# Changing a nanobody's interface with a redoxin

The starting design was a 121-residue nanobody that sat against a redoxin from the Bacteroidota/Chlorobiota group. All structures and binding outcomes here come from computed models of the interface, and none was measured.

Target sequence: MGCLVVHTISLAGQVSASASTVLVTPQTLDEVMGRLAAGGDTTYVVNFWATWCKPCVAELPHFDKLYREQRDSGVVVLLVSVDDPKELTKKVAPFVRRKAYLPQVVLLNESKPHEWIDRVDPTWSGAIPATLFFRNGRRLFRETEFTFEELRHELKEFMKGSP

Starting nanobody: EVQLVESGGGLVQPGGSLRLSCAASGSTTSFIRQAWYRQAPGKGRELVAGITRQNGQFYADSVKGRFTISRDNAKNTLYLQMNSLRPEDTAVYYCAFPKRYFQNAPNEHYWGQGTLVTVSS

Here is the predicted structure of the unmutated complex.
Amino acid sequence: MGCLVVHTISLAGQVSASASTVLVTPQTLDEVMGRLAAGGDTTYVVNFWATWCKPCVAELPHFDKLYREQRDSGVVVLLVSVDDPKELTKKVAPFVRRKAYLPQVVLLNESKPHEWIDRVDPTWSGAIPATLFFRNGRRLFRETEFTFEELRHELKEFMKGSP
Amino acid sequence: EVQLVESGGGLVQPGGSLRLSCAASGSTTSFIRQAWYRQAPGKGRELVAGITRQNGQFYADSVKGRFTISRDNAKNTLYLQMNSLRPEDTAVYYCAFPKRYFQNAPNEHYWGQGTLVTVSS
Repeated sequence: MGCLVVHTISLAGQVSASASTVLVTPQTLDEVMGRLAAGGDTTYVVNFWATWCKPCVAELPHFDKLYREQRDSGVVVLLVSVDDPKELTKKVAPFVRRKAYLPQVVLLNESKPHEWIDRVDPTWSGAIPATLFFRNGRRLFRETEFTFEELRHELKEFMKGSP
Repeated sequence: EVQLVESGGGLVQPGGSLRLSCAASGSTTSFIRQAWYRQAPGKGRELVAGITRQNGQFYADSVKGRFTISRDNAKNTLYLQMNSLRPEDTAVYYCAFPKRYFQNAPNEHYWGQGTLVTVSS
């Protein structure tokens, strides 16, 4: 264990502080979809939102609760912001820090939505909130705001299906 | 502003064919999606088929294999070829284009006035 402490915990908080304070990661669509494709039997719940989208913000707690309940059941929730990438430090990161939601947050690093929206789902009109359920090639896309009960029901039904 | 006008509806027998057209008053290449909806009597409006800016196509399960969407960007016209028509395809057909992306759902669309398709023996 030559590196342990560092480290461990190191443990020293300074190294870990840098890593632990990265609450919002910029990613391209290819990076996001590549994670899903490589995820095997993991069920992904991918929510598209923005800080200025009131119904998106209103439902985010439901996705947080869903993940807290289902994280040990092979479910991963990804919160993908479509805010302008230039707004990362001024708007998106402060928002996410205040809310302290458990799911991972991605800021989508794309500049031309008309070139990538249909790669998420061709039925997507571009409205938000929108949610992609994905497992091992099987997909379901919903362009709607969820109550928690609707979201939990939809996930339960999605997990019953097979690829 | 874009104005959409549907045409090509009419009365056909089951098994027949119709081709619908949606003429746009201006360029349509900036829209992320161009789609056909229909509304049967006493029912809500449903998405039937669409074509994305990147040429991805989609169809409702009820029409797959029977309907084909296409477009001519030079003429700003969207088409729906409808084959093997059934009585349950009877509806007013509308073309619709989302006005912009990343708006609160439901997304606002430009809509045409609709064209009636009646499938009856």

Numbering runs sequentially along each chain, without an antibody numbering scheme.

The nanobody's three binding loops covered a target helix, Pro113 to Asp118, and the following loop, Pro122 to Ile128. CDR1 supplied Ile32 and Arg33, both beside the target's Ser125. In CDR2, Thr52 hydrogen-bonded to the target's Asp118, and Phe58 rested on its Pro122 and Thr123. CDR3 placed Phe102 in a hydrophobic pocket and paired its backbone with the target's Gly126 and Ile128.

Each design below was built from and compared with the best so far, called the parent. Changes are always in the nanobody.

Design 1. With valine in place of Phe58 and isoleucine in place of Pro98, predicted binding was far weaker. Phe58 had covered the target's Pro122 and Thr123, and Pro98 had touched its Ser125. The variant could not be placed reliably, so its own contacts were unknown. Valine may have offered too little surface, or losing proline may have loosened CDR3.

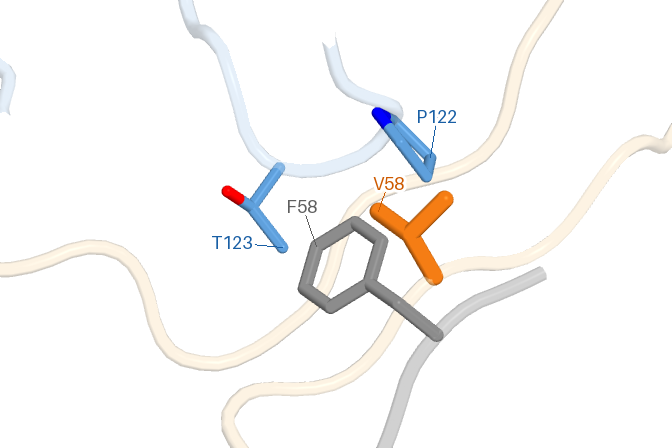
Valine in place of Phe58 near the target's Pro122 and Thr123, with the old side chain gray, the new one orange and target residues blue. These views use one predicted model apiece and draw its polar contacts as dashes; the discussion ignores those that don't recur across predictions.

Design 2. Threonine in place of Ile32 and valine in place of Asn104 ranked far lower, with no dependable binding position. Ile32 had lain against the target's His114, Ile117 and Ser125, and Asn104 against its Pro55. The smaller, more polar threonine plausibly weakened a nonpolar contact, though the valine could also have contributed.

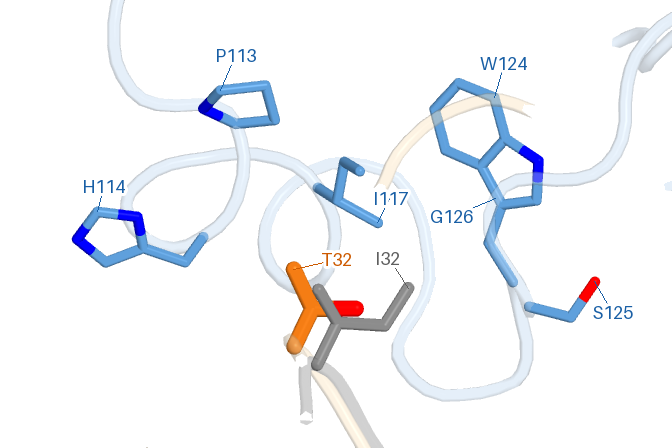
Threonine in place of Ile32, with the target's His114, Ile117 and Ser125.

Design 3. Tryptophan in place of Thr52, histidine in place of Tyr101 and threonine in place of Asn107 gave much lower predicted affinity. Thr52 had hydrogen-bonded to the target's Asp118, Tyr101 had leaned on its Pro113 and Ile117, and Asn107 had bonded to its Ser125 backbone. The changes put all these interactions at risk, and the uncertain model could not separate their effects.

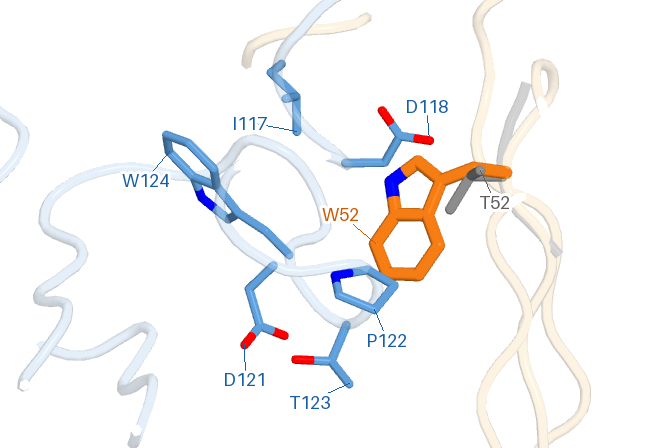
Tryptophan in place of Thr52, overlaid on the parent's pose near the target's Asp118 and Pro122.

Design 4. Combining glutamine in place of Phe58 with asparagine in place of Phe102 made predicted binding far weaker. Phe102 had filled the pocket formed by the target's Trp52, Val82, Pro113, Trp116, Ile117 and Trp124. No trustworthy complex emerged. Amides are costly to bury without hydrogen-bond partners, so they probably substituted poorly for the rings here and over the target's Pro122.

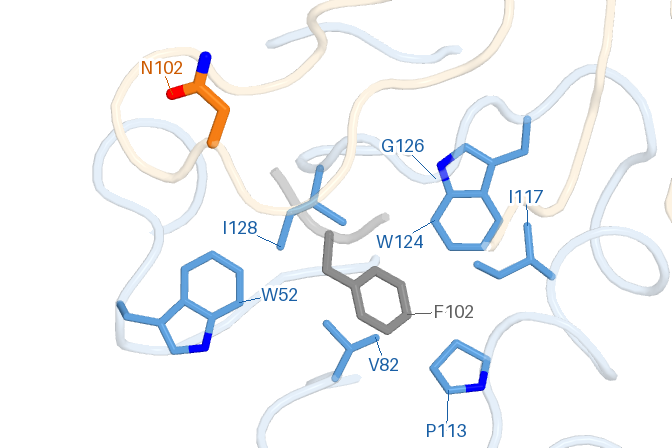
Asparagine in place of Phe102, overlaid on the parent's pose among the target's Trp52, Val82, Ile117 and Trp124.

Design 5. This design had histidine in place of Ile32, tryptophan in place of Phe58 and histidine in place of Phe102, and ranked far lower. Its placement was unresolved. The histidines brought polar nitrogens to positions that had both touched the target's nonpolar Ile117, while tryptophan enlarged the ring over its Pro122. Any of these could have been responsible.

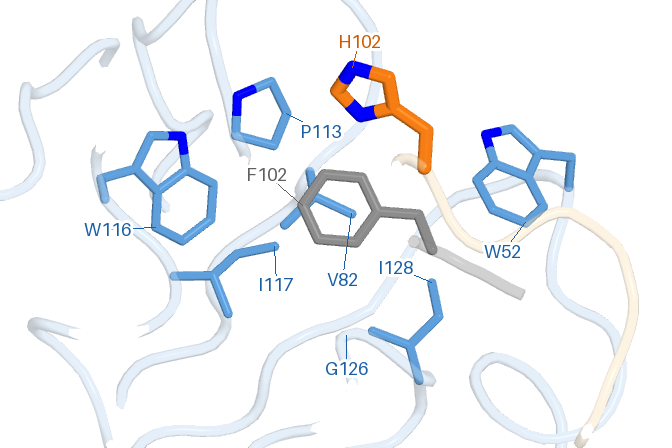
Histidine in place of Phe102, overlaid on the parent's pose among the target's Val82, Pro113, Trp116 and Ile117.

Design 6. Predicted affinity was much lower with tryptophan in place of Phe102 and isoleucine in place of Asn104. The model gave no firm arrangement. Tryptophan may have been too large for the pocket Phe102 had occupied, or the branched isoleucine may have suited the turn beside the target's Pro55 poorly.

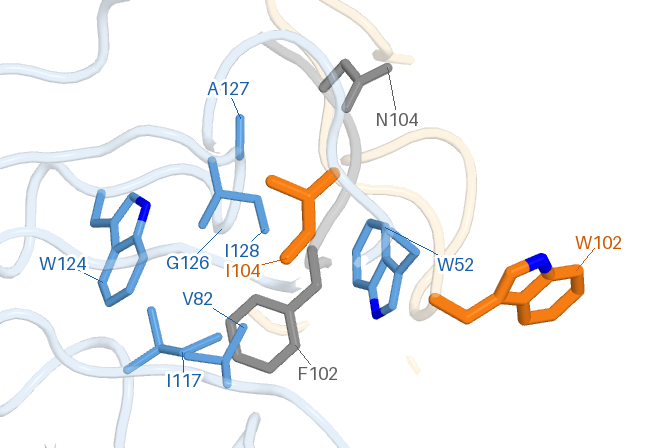
Tryptophan in place of Phe102 and isoleucine in place of Asn104, overlaid on the parent's pose near the target's Trp52, Val82 and Ile128.

Design 7. Glycine in place of Thr52 and serine in place of Tyr101 ranked far below the parent. Glycine removed the hydroxyl that had bonded to the target's Asp118, and serine removed the ring against its Pro113 and Ile117. Those losses were a plausible cause, although no new contacts could be established.

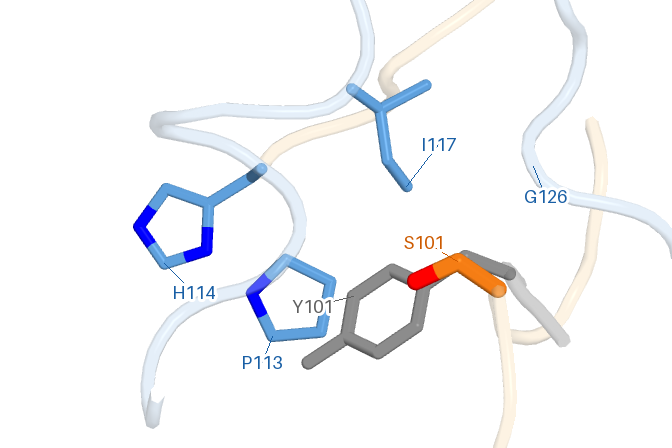
Serine in place of Tyr101, with the target's Pro113, His114 and Ile117.

Design 8. With leucine in place of Phe102, arginine in place of Asn104 and leucine in place of Ala105, predicted binding was stronger. Leu102 kept the contacts with the target's Val82, Pro113, Trp116 and Ile117 but no longer reached its Trp52 or Trp124. The backbone hydrogen bond to the target's Gly126 passed from position 102 to Gln103. Arg104 touched the target's Pro55, as asparagine had.

Leu105 kept alanine's backbone bond to the target's Ile128 and added contacts with its Ala127, Pro129, Glu143 and Thr144. That extra surface may have helped, but no change could be credited alone. The design became the parent.

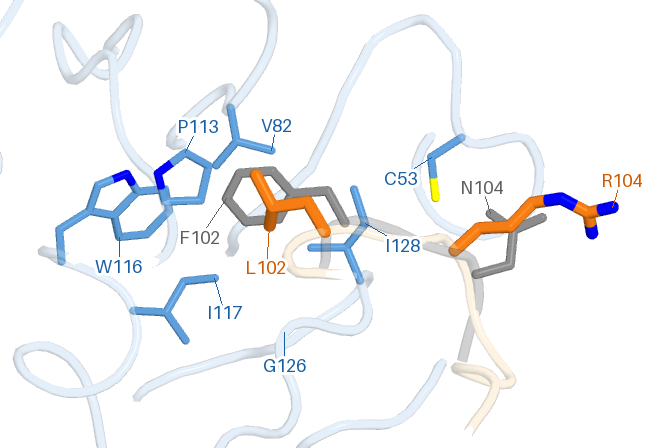
Leucine in place of Phe102 and arginine in place of Asn104, with the target's Cys53, Val82, Trp116 and Ile117.

Design 9. Tyrosine in place of Arg53 and isoleucine in place of Pro106 ranked higher. Arg53 had touched only the target's His114. Tyr53 also reached its Ile117 and Ser125, hydrogen-bonded to the Ser125 backbone, and bonded through its own backbone to the target's Asp118. A ring tipped with a hydroxyl seemed suited to this partly nonpolar, partly polar spot. Ile106 only grazed the target's Ala127 and Glu143, where proline had made no lasting contact, though it may have reshaped CDR3.

Elsewhere, the nanobody's Arg33 gained a hydrogen bond to the target's Trp124 backbone, and framework Leu47 met the target's Thr123. Ile32 lost the target's Ile117, Arg104 its Pro55, and Leu105 its Ala127. Both changes were carried forward in the new parent.

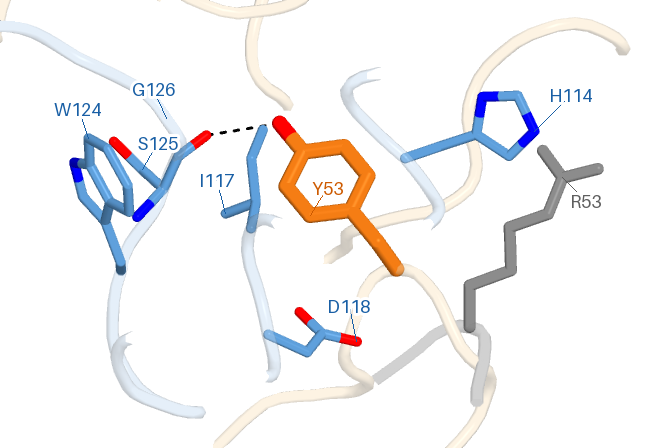
Tyrosine in place of Arg53, with the target's His114, Ile117, Asp118 and Ser125.

Design 10. Predicted affinity fell sharply with arginine in place of Thr52, alanine in place of Phe58 and isoleucine in place of Gln103. The complex was too uncertain to inspect. Arginine may have been too long for threonine's spot beside the target's Asp118, and alanine left little to cover its Pro122. Gln103 had bonded through its backbone to the target's Gly126 and Ile128, which isoleucine could in principle also do.

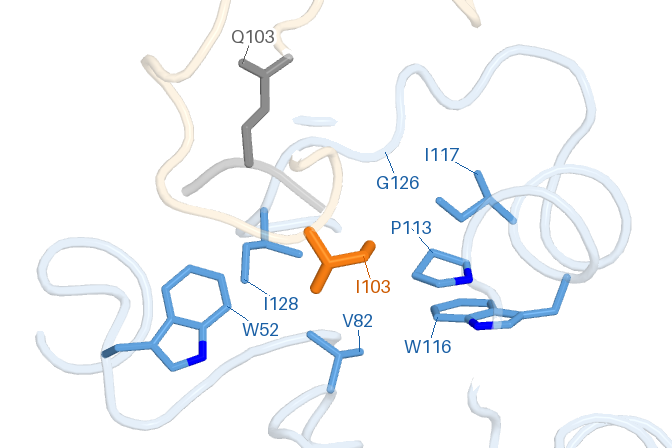
Isoleucine in place of Gln103, with the target's Trp52, Gly126 and Ile128.

Design 11. Arginine in place of Tyr53 and phenylalanine in place of Leu105 ranked far lower, without a reliable fit. The first change gave up the ring against the target's Ile117 and Ser125. Earlier parents had accommodated Arg53, however, so the phenylalanine also deserved suspicion. Leu105 lay against the target's Pro55 in this parent, where a rigid ring may have fitted badly.

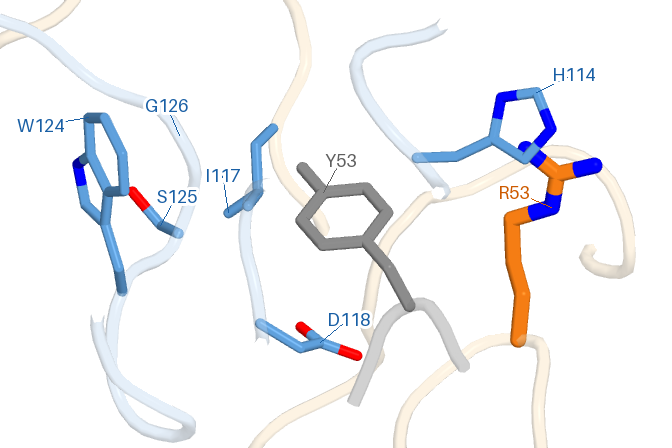
Arginine in place of Tyr53, overlaid on the parent's pose near the target's His114, Ile117 and Ser125.

Design 12. With arginine in place of Thr52 and tyrosine in place of Leu102, predicted binding was much weaker. No convincing placement was found. Leu102 had nestled among the target's Val82, Pro113, Trp116 and Ile117. Phenylalanine had once fitted there, so any cost from tyrosine may have come from its hydroxyl. The loss of Thr52 was an equally possible cause.

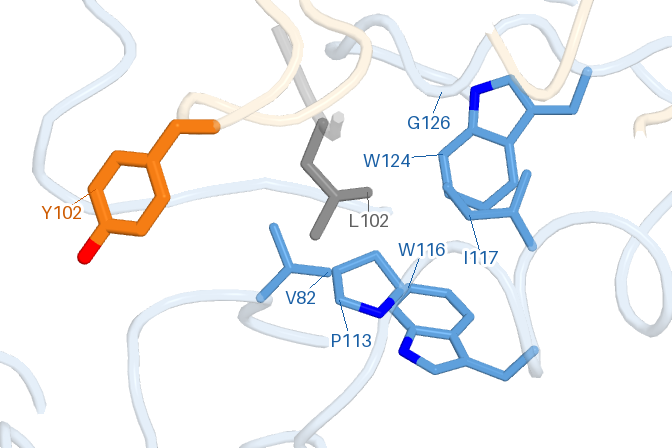
Tyrosine in place of Leu102, overlaid on the parent's pose among the target's Val82, Pro113, Trp116 and Ile117.

Design 13. Arginine in place of Thr52 and isoleucine in place of Gln103 ranked far below the parent, again without a settled position. This repeated design 10 with Phe58 retained. Disturbing Thr52 at the target's Asp118, Gln103 at its Gly126 to Ile128 stretch, or both was therefore enough for a large drop.

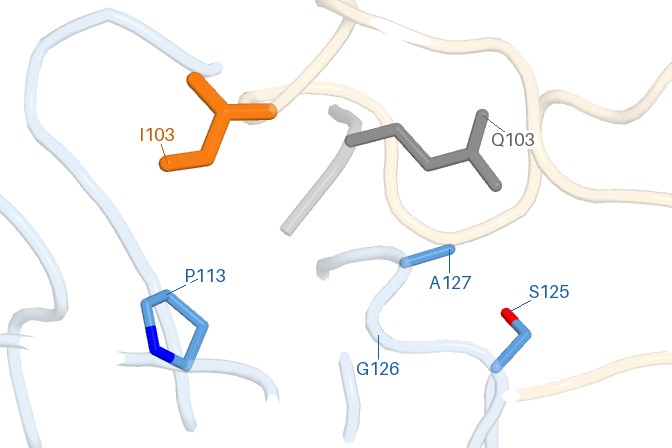
Isoleucine in place of Gln103, overlaid on the parent's pose near the target's Ser125, Gly126 and Ala127.

Design 14. Alanine in place of Phe58 and leucine in place of Arg100 gave far lower predicted affinity and an uncertain complex. Arg100 had made no lasting target contact, so uncovering the target's Pro122 and Thr123 was the simpler explanation. An indirect effect on CDR3 remained possible.

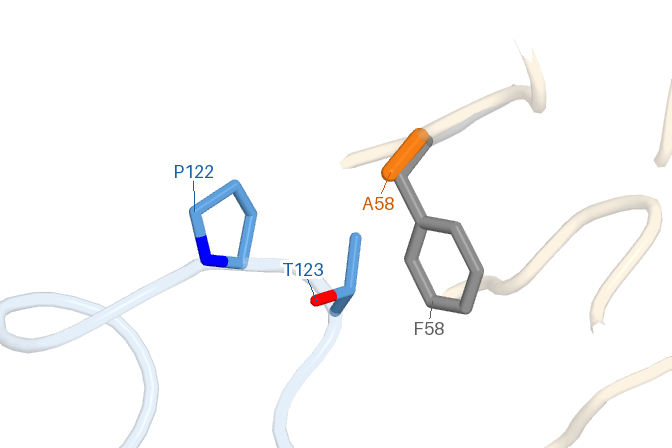
Alanine in place of Phe58, overlaid on the parent's pose near the target's Pro122 and Thr123.

Design 15. Predicted binding was far weaker with serine in place of Gln54, asparagine in place of Phe58 and glycine in place of Arg104. Gln54 had hydrogen-bonded to the target's His114 backbone and lain along its Glu115 and Asp118, a reach serine probably lacked. The other changes removed the ring over the target's Pro122 and the side chain against its Cys53. The model was too unsure to apportion the loss.

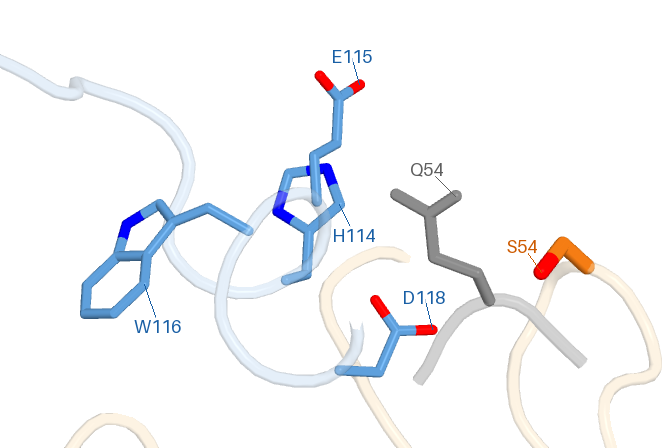
Serine in place of Gln54, with the target's His114, Glu115 and Asp118.

Design 16. Leucine in place of Phe31 and arginine in place of Gly56 ranked far lower. Neither original residue had held a steady target contact. Leu31 now touched the target's His114, while Arg56 met its Pro122 and bonded to its Asp118 backbone. The nanobody's Tyr101 gained the target's Ile117 and Ser125, but Tyr53 lost both, including its hydrogen bond to Ser125. The new contacts may have come at the price of displacing a more useful one.

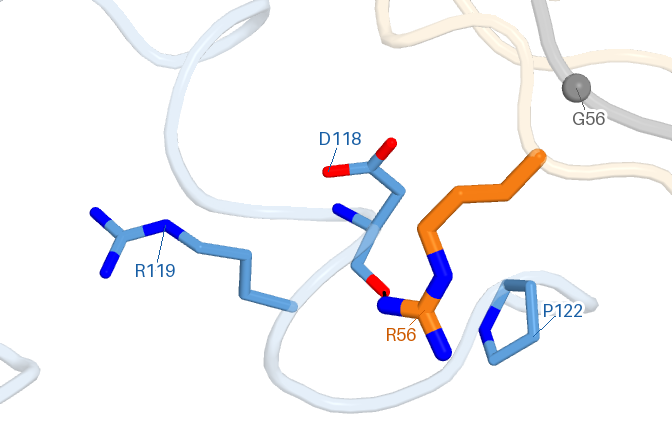
Arginine in place of Gly56, with the target's Asp118, Arg119 and Pro122.

Design 17. Arginine in place of Thr52 together with arginine in place of Gly56 made predicted affinity much lower. Design 16 had held a defined position with Arg56, whereas this one did not, which cast further suspicion on Arg52. Near the target's acidic Asp118, complementary charge apparently could not make up for losing threonine's compact fit.

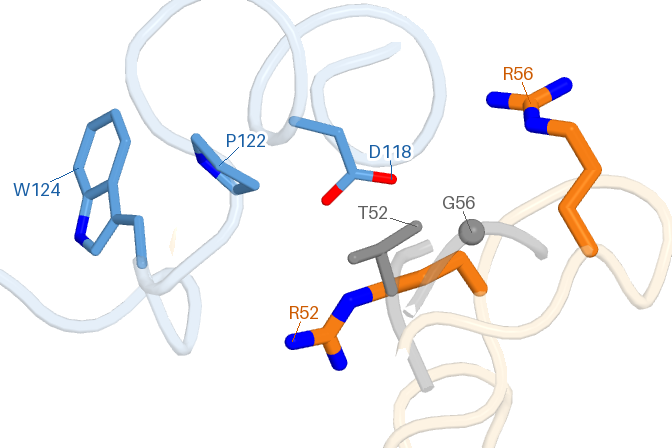
Arginine in place of both Thr52 and Gly56, with the target's Asp118, Pro122 and Trp124.

Design 18. With glutamate in place of Pro98 and isoleucine in place of Gln103, the design ranked far lower and could not be positioned with confidence. Pro98 had only brushed the target's Ser125, and Gln103 had touched its Ala127 while bonding through the backbone. These contacts did not readily explain the drop, though CDR3 may have changed shape.

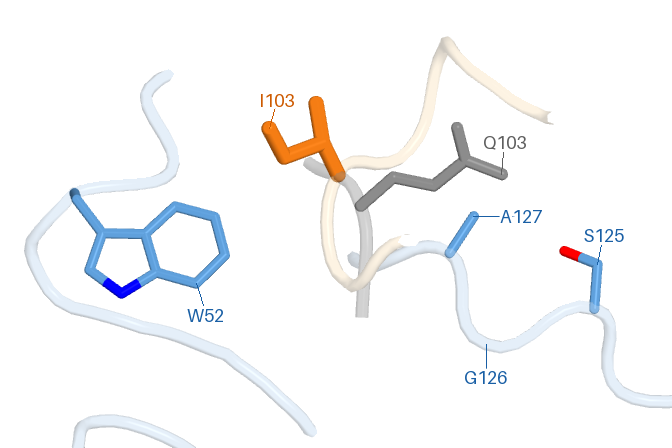
Isoleucine in place of Gln103, with the target's Ser125, Gly126 and Ala127.

Design 9 was the best overall, carrying Tyr53, Leu102, Arg104, Leu105 and Ile106 as its changes. It ranked far higher than the start, and its predicted interface was moderately confident.

Final nanobody: EVQLVESGGGLVQPGGSLRLSCAASGSTTSFIRQAWYRQAPGKGRELVAGITYQNGQFYADSVKGRFTISRDNAKNTLYLQMNSLRPEDTAVYYCAFPKRYLQRLINEHYWGQGTLVTVSS

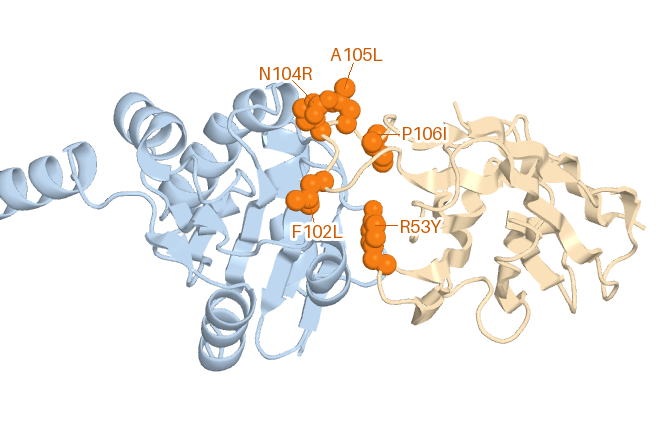
The whole final complex, with the target pale blue, the nanobody pale orange and side chains that differ from the start as orange spheres.

Because every design combined changes, the preferences at individual positions are inferences. The predictions favor a medium-sized nonpolar side chain at nanobody position 102, leucine in the best design, for the pocket around the target's Val82, Pro113, Trp116 and Ile117. Beside it, they favor keeping Tyr101 against the target's helix and Gln103 paired with the backbone of its Gly126 and Ile128. Arg104 and Leu105 extend the interface to the target's Cys53 and Pro55.

In CDR2, the predictions favor a small hydrogen-bonding Thr52 at the target's Asp118, Tyr53 spanning its helix and Ser125, Gln54 along the helix, and the Phe58 ring over its Pro122 and Thr123. The nanobody's Arg33 supplies hydrogen bonds to the backbone of that same target loop.

They disfavor designs with polar or oversized residues at nanobody position 102, bulk or no side chain at 52, replacements for Phe58, or isoleucine at 103. They also argue against adding contacts at the edge of the interface if Tyr53 loses its hold as a result.